# Side-chain preferences of a minibinder against a DUF1330 protein

The target is a DUF1330 domain-containing protein from Roseobacteraceae, or possibly one domain of it.

Target sequence: MVFRVTVHLWQTPGAARAFRQFEDQAMEIMRGYGAEITVEVPEGAEVPDEIHHLTFPSPAEFTAYRLDHRLQDLAPLREQGVQKTALFWPDGPPEA

The site spans a helical face bearing Thr63, Arg66 and Leu67, a strand containing Leu87, and the C-terminal tail from Trp89 to Ala96. An 86-residue helical minibinder meets it mainly through its third helix.

Starting binder: QLILDIIKILKPFIGKGDAALQAKKAKKDIDKEFGGVLSLYEILMLYDYFEYIYQQNKGDKDKALAELEKNPEKLEKIVEKARKKQ

This is the structural model for those sequences.
Amino acid sequence: MVFRVTVHLWQTPGAARAFRQFEDQAMEIMRGYGAEITVEVPEGAEVPDEIHHLTFPSPAEFTAYRLDHRLQDLAPLREQGVQKTALFWPDGPPEA
Amino acid sequence: QLILDIIKILKPFIGKGDAALQAKKAKKDIDKEFGGVLSLYEILMLYDYFEYIYQQNKGDKDKALAELEKNPEKLEKIVEKARKKQ
């Protein structure tokens, strides 16, 4: 069963390069787990900087992506570039 | 109940983003208090459920924790399912 997640992302003010570098590398890793990714760039005040719609082949691939040490190695870059995220689960949170 | 004590340890890590990093930090605290009773995978599954309830409560950690404490059986089922998948 495919697993869908929507991520709202806010860039740290002034950290566009770090934000882009983190997101591009994170997306490369998640594609290695079979993810399909659609990116929205909403306009307006009080909206996220980007919205990512992710579809993984199953919850297992999503969980494996999140535990991948390459993603964990990106934590300093994420801390620099990403102010906050919010996850939305159209199908509910991942179940084991 | 042990599961409720574990959820209380998770609370300060909720809402910070980077769930895998936060679960890893939480596991360090859980292990210190209770030993290796849960794997990182099991803790991540609890973390995700807490995040979900946190969002349903509009980012109010106290309300989210109170809601989780009303149904410890759900929390234990999450761990049980995670154990079967490992």

All structures and binding outcomes are predictions from a modelled interface, not measurements. Mutations are in the binder, and each variant is compared with its parent, the best design so far.

## 1. L21N

L21N leaves predicted affinity essentially unchanged. Leu21, on helix 2, only grazes the target's Ala75 and Glu79, and the polar asparagine still brushes Glu79. The parent is retained.

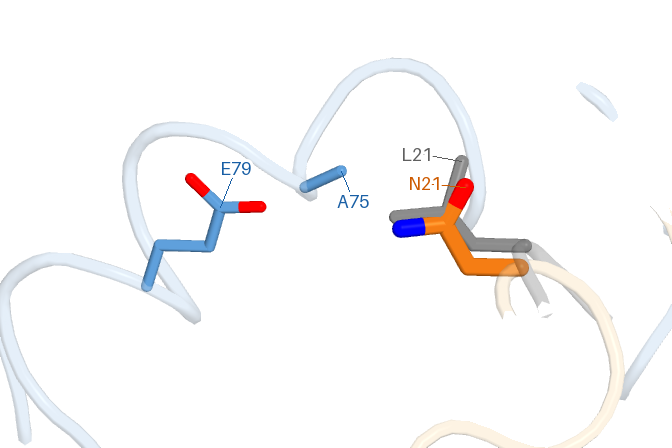
L21N near target Ala75 and Glu79, with the old side chain gray, the new one orange and target residues blue. The close-ups each come from a single predicted structure, whose polar contacts are dashed; the text follows the consensus of the predictions, so the two can differ.

## 2. L44W/D48R

L44W/D48R underperforms in silico. In the parent's helix 3, Leu44 rests against target Leu67, while Asp48 forms a salt bridge with target Arg66 and touches Trp89 and Pro94. The variant cannot be placed reliably and is discarded. Tryptophan's bulk or repulsion between the arginines could be responsible.

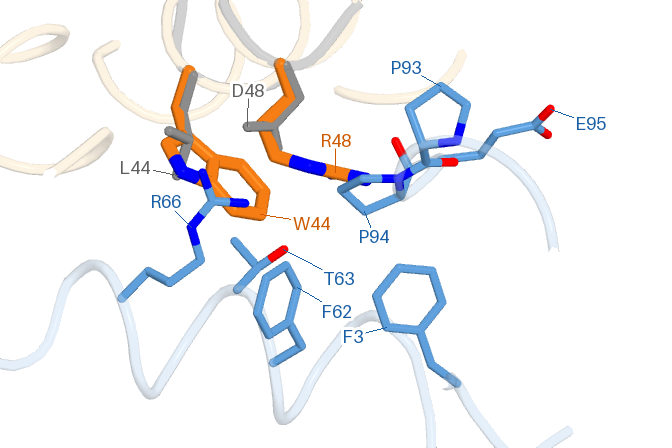
L44W/D48R laid onto the parent's pose, near target Phe62, Thr63, Arg66 and Pro94.

## 3. L44Y

L44Y is predicted to weaken binding. Again no dependable pose emerges, this time with Asp48 intact. An aromatic ring may fit poorly where leucine meets target Leu67, and the parent stands.

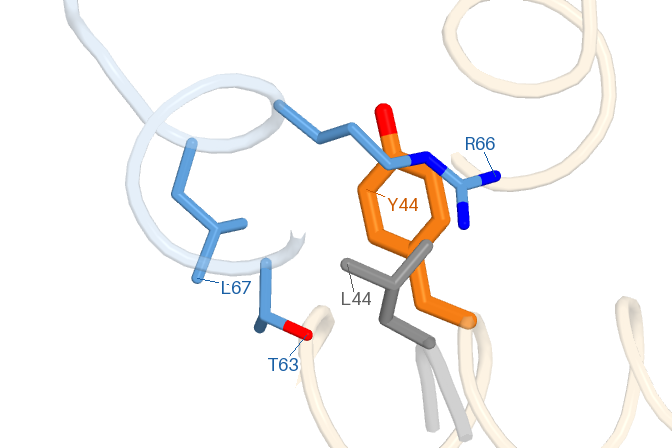
L44Y with target Thr63, Arg66 and Leu67.

## 4. Y41K/M45L

With Y41K/M45L, predicted affinity increases. On helix 3, Lys41 keeps the tyrosine's contact with target Thr63 and also reaches Leu67, plausibly through its aliphatic stem. Leu45 lies along target Pro94, Glu95 and Ala96, where methionine met only Ala96. Elsewhere, binder Lys74 gains a salt bridge to Glu95, and binder Lys85 loses its hydrogen bond to the Ala96 backbone. Neither mutation can be credited alone, and both enter the new parent.

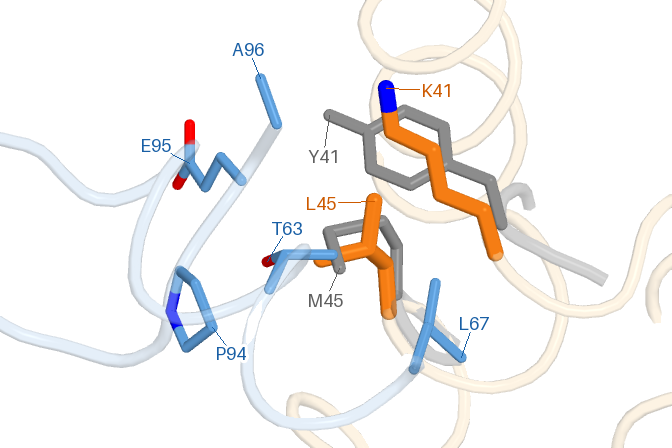
Y41K/M45L with target Thr63, Leu67, Pro94, Glu95 and Ala96.

## 5. L44G

The modelled interaction gets much weaker with L44G. Leu44 now sits against both Arg66 and Leu67 of the target, and without it no credible pose is found. Glycine removes the hydrophobic side chain and may also loosen helix 3. Leucine stays.

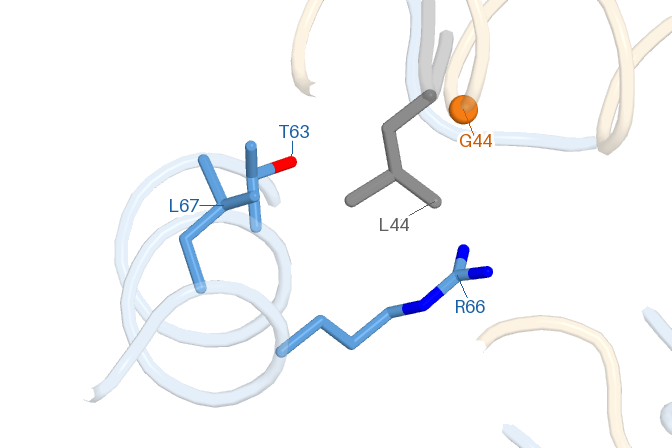
L44G with target Thr63, Arg66 and Leu67.

## 6. Y49R

Y49R is predicted to strengthen binding. Tyr49, on helix 3, merely skims target Pro93, whereas arginine lies against that proline and forms a salt bridge with Glu95. A long, positively charged side chain appears well matched to a proline ring with an acid nearby. The mutation is carried forward.

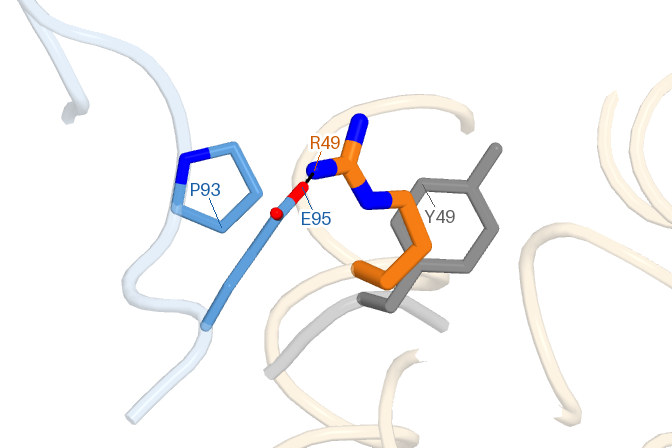
Y49R with target Pro93 and Glu95.

## 7. A20V

A20V outperforms the parent in silico by a wide margin. Ala20, on helix 2, hardly reaches target Arg66, but valine settles against it. The added methyl groups probably fill a gap beside the arginine that binder Leu44 and Asp48 also engage. This variant becomes the parent.

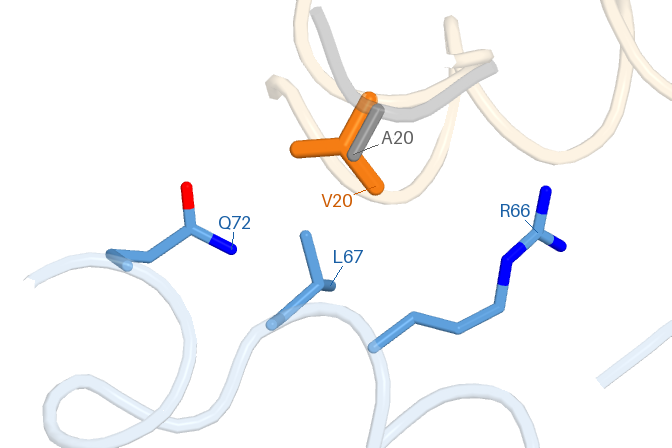
A20V with target Arg66, Leu67 and Gln72.

## 8. L44K

Predicted affinity decreases sharply with L44K. No trustworthy pose remains to replace leucine's contacts with target Arg66 and Leu67. A positive charge is probably unwelcome between an arginine and a hydrophobic side chain, and the mutation is dropped.

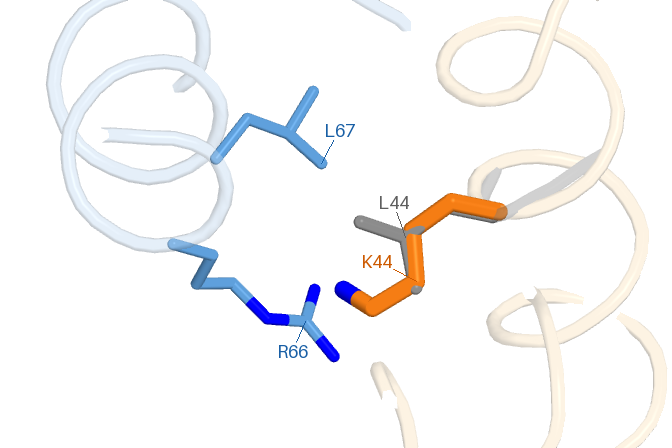
L44K laid onto the parent's pose, with target Arg66 and Leu67.

## 9. Q1S

Q1S makes no appreciable difference in silico. Neither glutamine nor serine at the binder's N-terminus keeps up contact with the target, and the parent is kept.

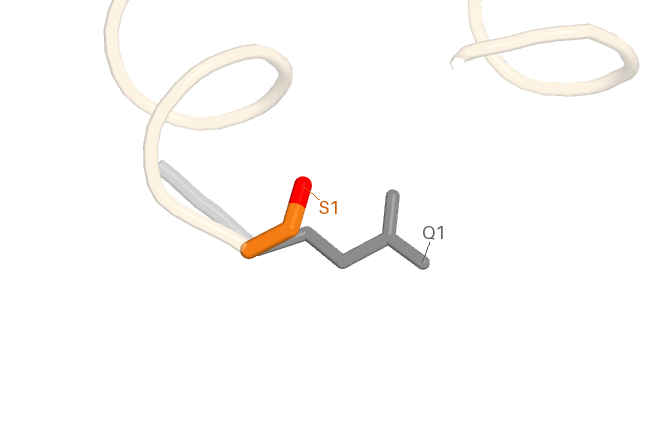
Q1S, with no target residue close enough to be drawn.

## 10. L44Y/L45F

L44Y/L45F is predicted to weaken binding greatly. Tyr44 retains the contacts with target Arg66 and Leu67 and hydrogen-bonds to the Arg66 backbone. Phe45 still meets target Pro94, Glu95 and Ala96 and adds Thr63. Binder Asp18 gains a backbone hydrogen bond with target Thr85, and binder Gln55 reaches Phe88, but binder Lys74 and Ile78 both lose Glu95.

The new contacts do not explain the result. The rings may shift the binder at the expense of its hold on the tail, although their separate effects are unresolved. Both leucines stay.

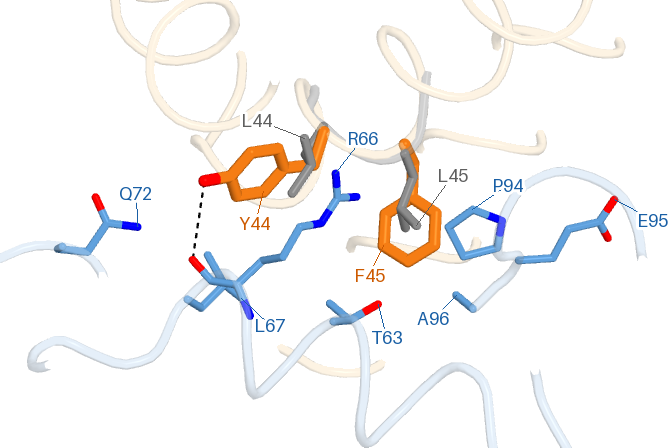
L44Y/L45F with target Thr63, Arg66, Leu67, Pro94, Glu95 and Ala96.

## 11. L45N/Y52F

L45N/Y52F underperforms badly in silico. Asn45 only brushes the target's Pro94 to Ala96 stretch, which leucine covered, and Thr63. Further along helix 3, Phe52 keeps the tyrosine's contacts with target Trp89 and Pro93 but loses Gly92. The salt bridge to Glu95 passes from binder Lys74 to Lys81. Poorer nonpolar cover of the tail is a plausible cause, but either mutation could contribute, and neither is kept.

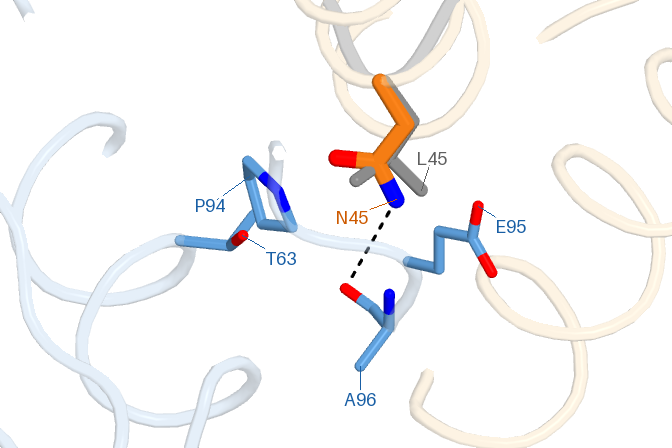
L45N with target Thr63, Pro94, Glu95 and Ala96.

## 12. D48E

With D48E, the modelled interaction gets far weaker. Glutamate preserves both the salt bridge to target Arg66 and the contacts with Trp89 and Pro94, yet binder Leu44 loses touch with Arg66. That modest change hardly explains so large a drop, though the extra methylene may disturb the fit around the arginine. Aspartate is retained.

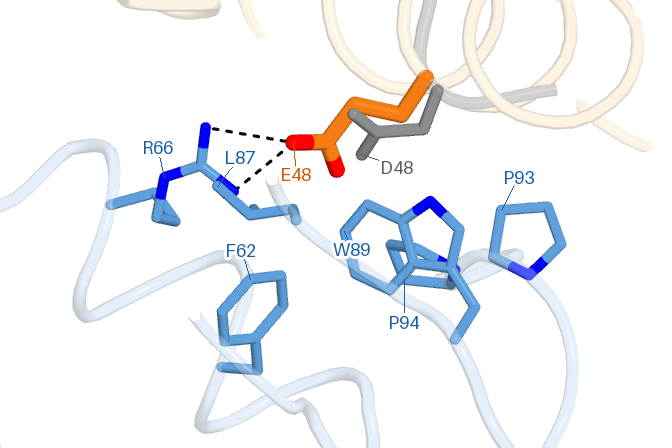
D48E with target Phe62, Arg66, Leu87, Trp89 and Pro94.

## 13. D5E

Predicted affinity holds about level with D5E. Position 5, on helix 1, has no lasting target contact with either acid, and the parent stands.

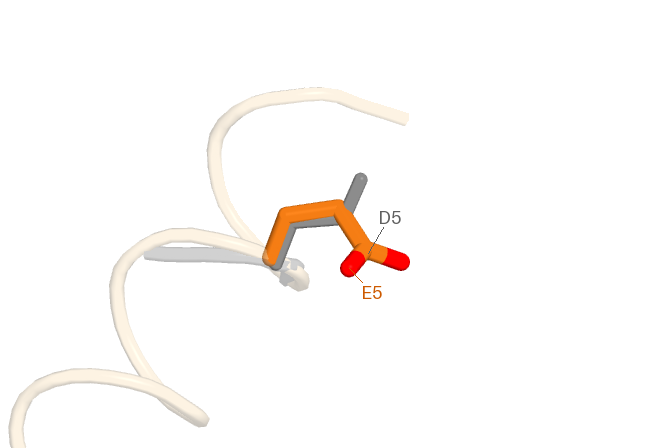
D5E, with no target residue near enough to be shown.

## 14. G36D

G36D performs much like the parent in silico. Neither glycine nor aspartate in this binder loop engages the target consistently, so the new charge has no evident partner. It is not adopted.

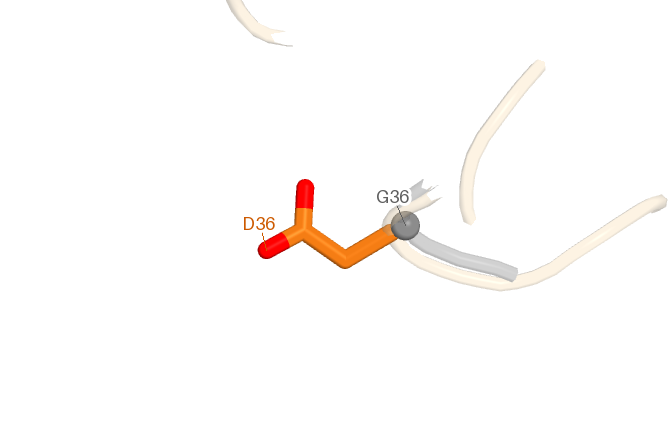
G36D, with no target residue within drawing range.

## 15. Y52L

Predicted affinity decreases with Y52L. Leucine still meets target Trp89 and Pro93 but, like phenylalanine earlier, misses Gly92. The full reach of tyrosine, hydroxyl included, seems to suit this part of the tail, and Tyr52 stays.

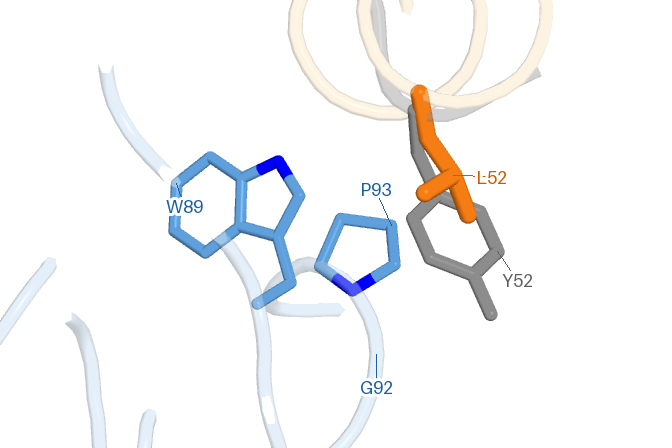
Y52L with target Trp89, Gly92 and Pro93.

## 16. K85V

The modelled interaction is largely unaltered by K85V. Lys85, on helix 5, has no persistent target contact in this parent, and valine makes only glancing ones with target Ala60 and Ala96. The parent is retained.

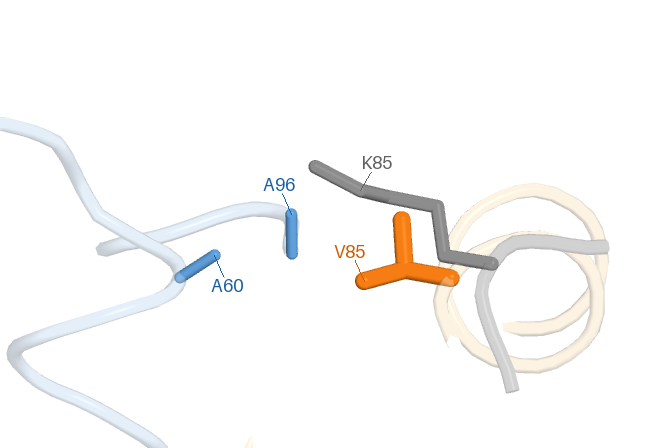
K85V with target Ala60 and Ala96.

## 17. L44M

L44M underperforms in silico. Methionine keeps the contacts with target Arg66 and Leu67, but binder Val20 loses Arg66 and binder Ile78 loses Glu95. Hydrophobicity alone seems insufficient, and leucine's branched shape may help seat the rest of the interface. The mutation is discarded.

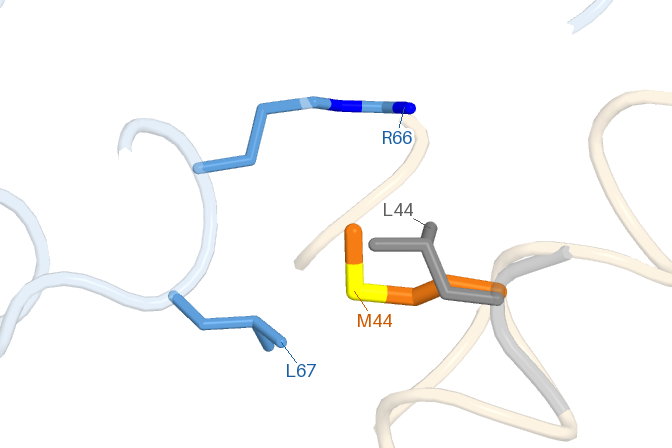
L44M with target Arg66 and Leu67.

## 18. V20S/Q55V

V20S/Q55V is predicted to weaken binding markedly. Ser20 exchanges valine's packing against target Arg66 for a hydrogen bond to its backbone. On helix 3, Val55 cannot make glutamine's hydrogen bond to the target's Leu87 backbone and has no sustained contact. Binder Ile78 also loses Glu95. The cost cannot be divided between the mutations, and both are dropped.

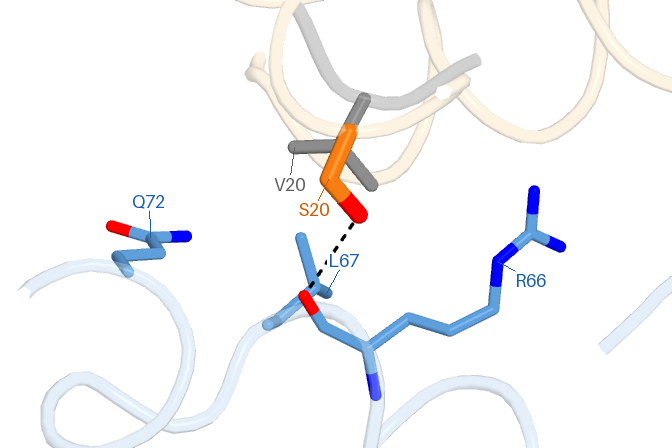
V20S with target Arg66, Leu67 and Gln72.

## 19. R49N

The modelled interaction gets weaker with R49N. Asparagine still touches target Pro93 and hydrogen-bonds to the Pro94 backbone, but the salt bridge to Glu95 disappears, and binder Tyr52 loses target Gly92. As with the original tyrosine, a neutral side chain appears to serve less well than arginine, which is retained.

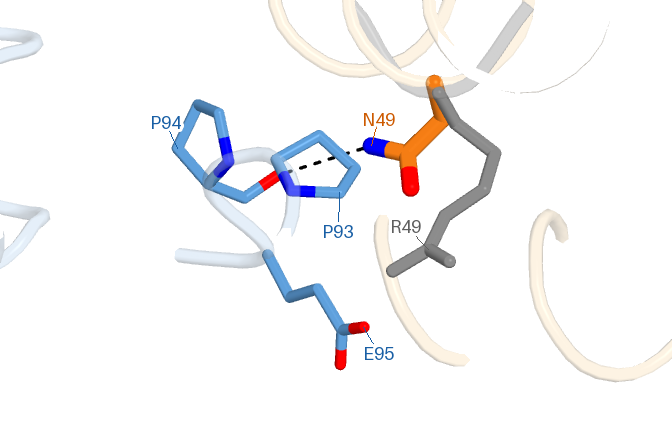
R49N with target Pro93, Pro94 and Glu95.

## What the target favors

The best design is variant 7, which carries A20V/Y41K/M45L/Y49R. It far outperforms the starting binder in silico, and its interface is modelled with confidence.

Final binder: QLILDIIKILKPFIGKGDAVLQAKKAKKDIDKEFGGVLSLKEILLLYDRFEYIYQQNKGDKDKALAELEKNPEKLEKIVEKARKKQ

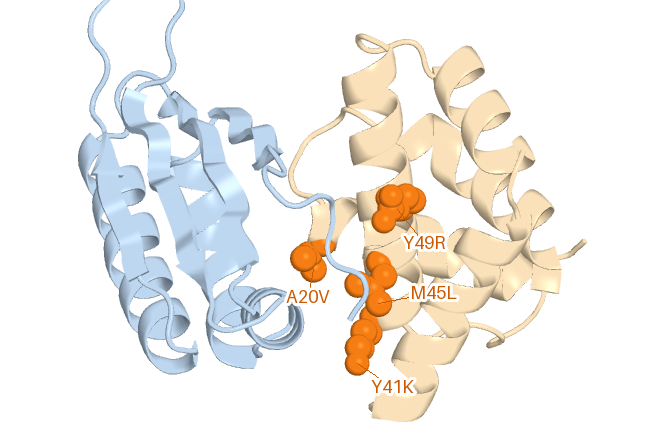
The final complex, with the target pale blue, the binder pale orange and side chains that differ from the start as orange spheres.

Around target Arg66 and Leu67, the predictions favor a closely fitted group on the binder: valine at 20, leucine at 44 and the short acid aspartate at 48. Leu40 and Lys41 add contact with Leu67.

Along the target's tail, they favor arginine at binder position 49 to pair with Glu95, and tyrosine at 52 across Trp89, Gly92 and Pro93. Leucine at 45 covers Pro94 to Ala96, although it is never changed in isolation. Binder Lys74 and Ile78 also hold Glu95. At the edges, binder Asp18, Lys24 and Gln55 make polar links to target Arg78, Gln72 and the Leu87 backbone, respectively, none tested singly.

The predictions argue against aromatic, charged, unbranched or absent side chains at binder position 44, a longer acid at 48, neutral residues at 49 and leucine at 52. The changes tried at positions 1, 5, 21, 36 and 85 matter little. In these models, close fit and well-placed charge appear to count for more than added bulk or an extra hydrogen bond.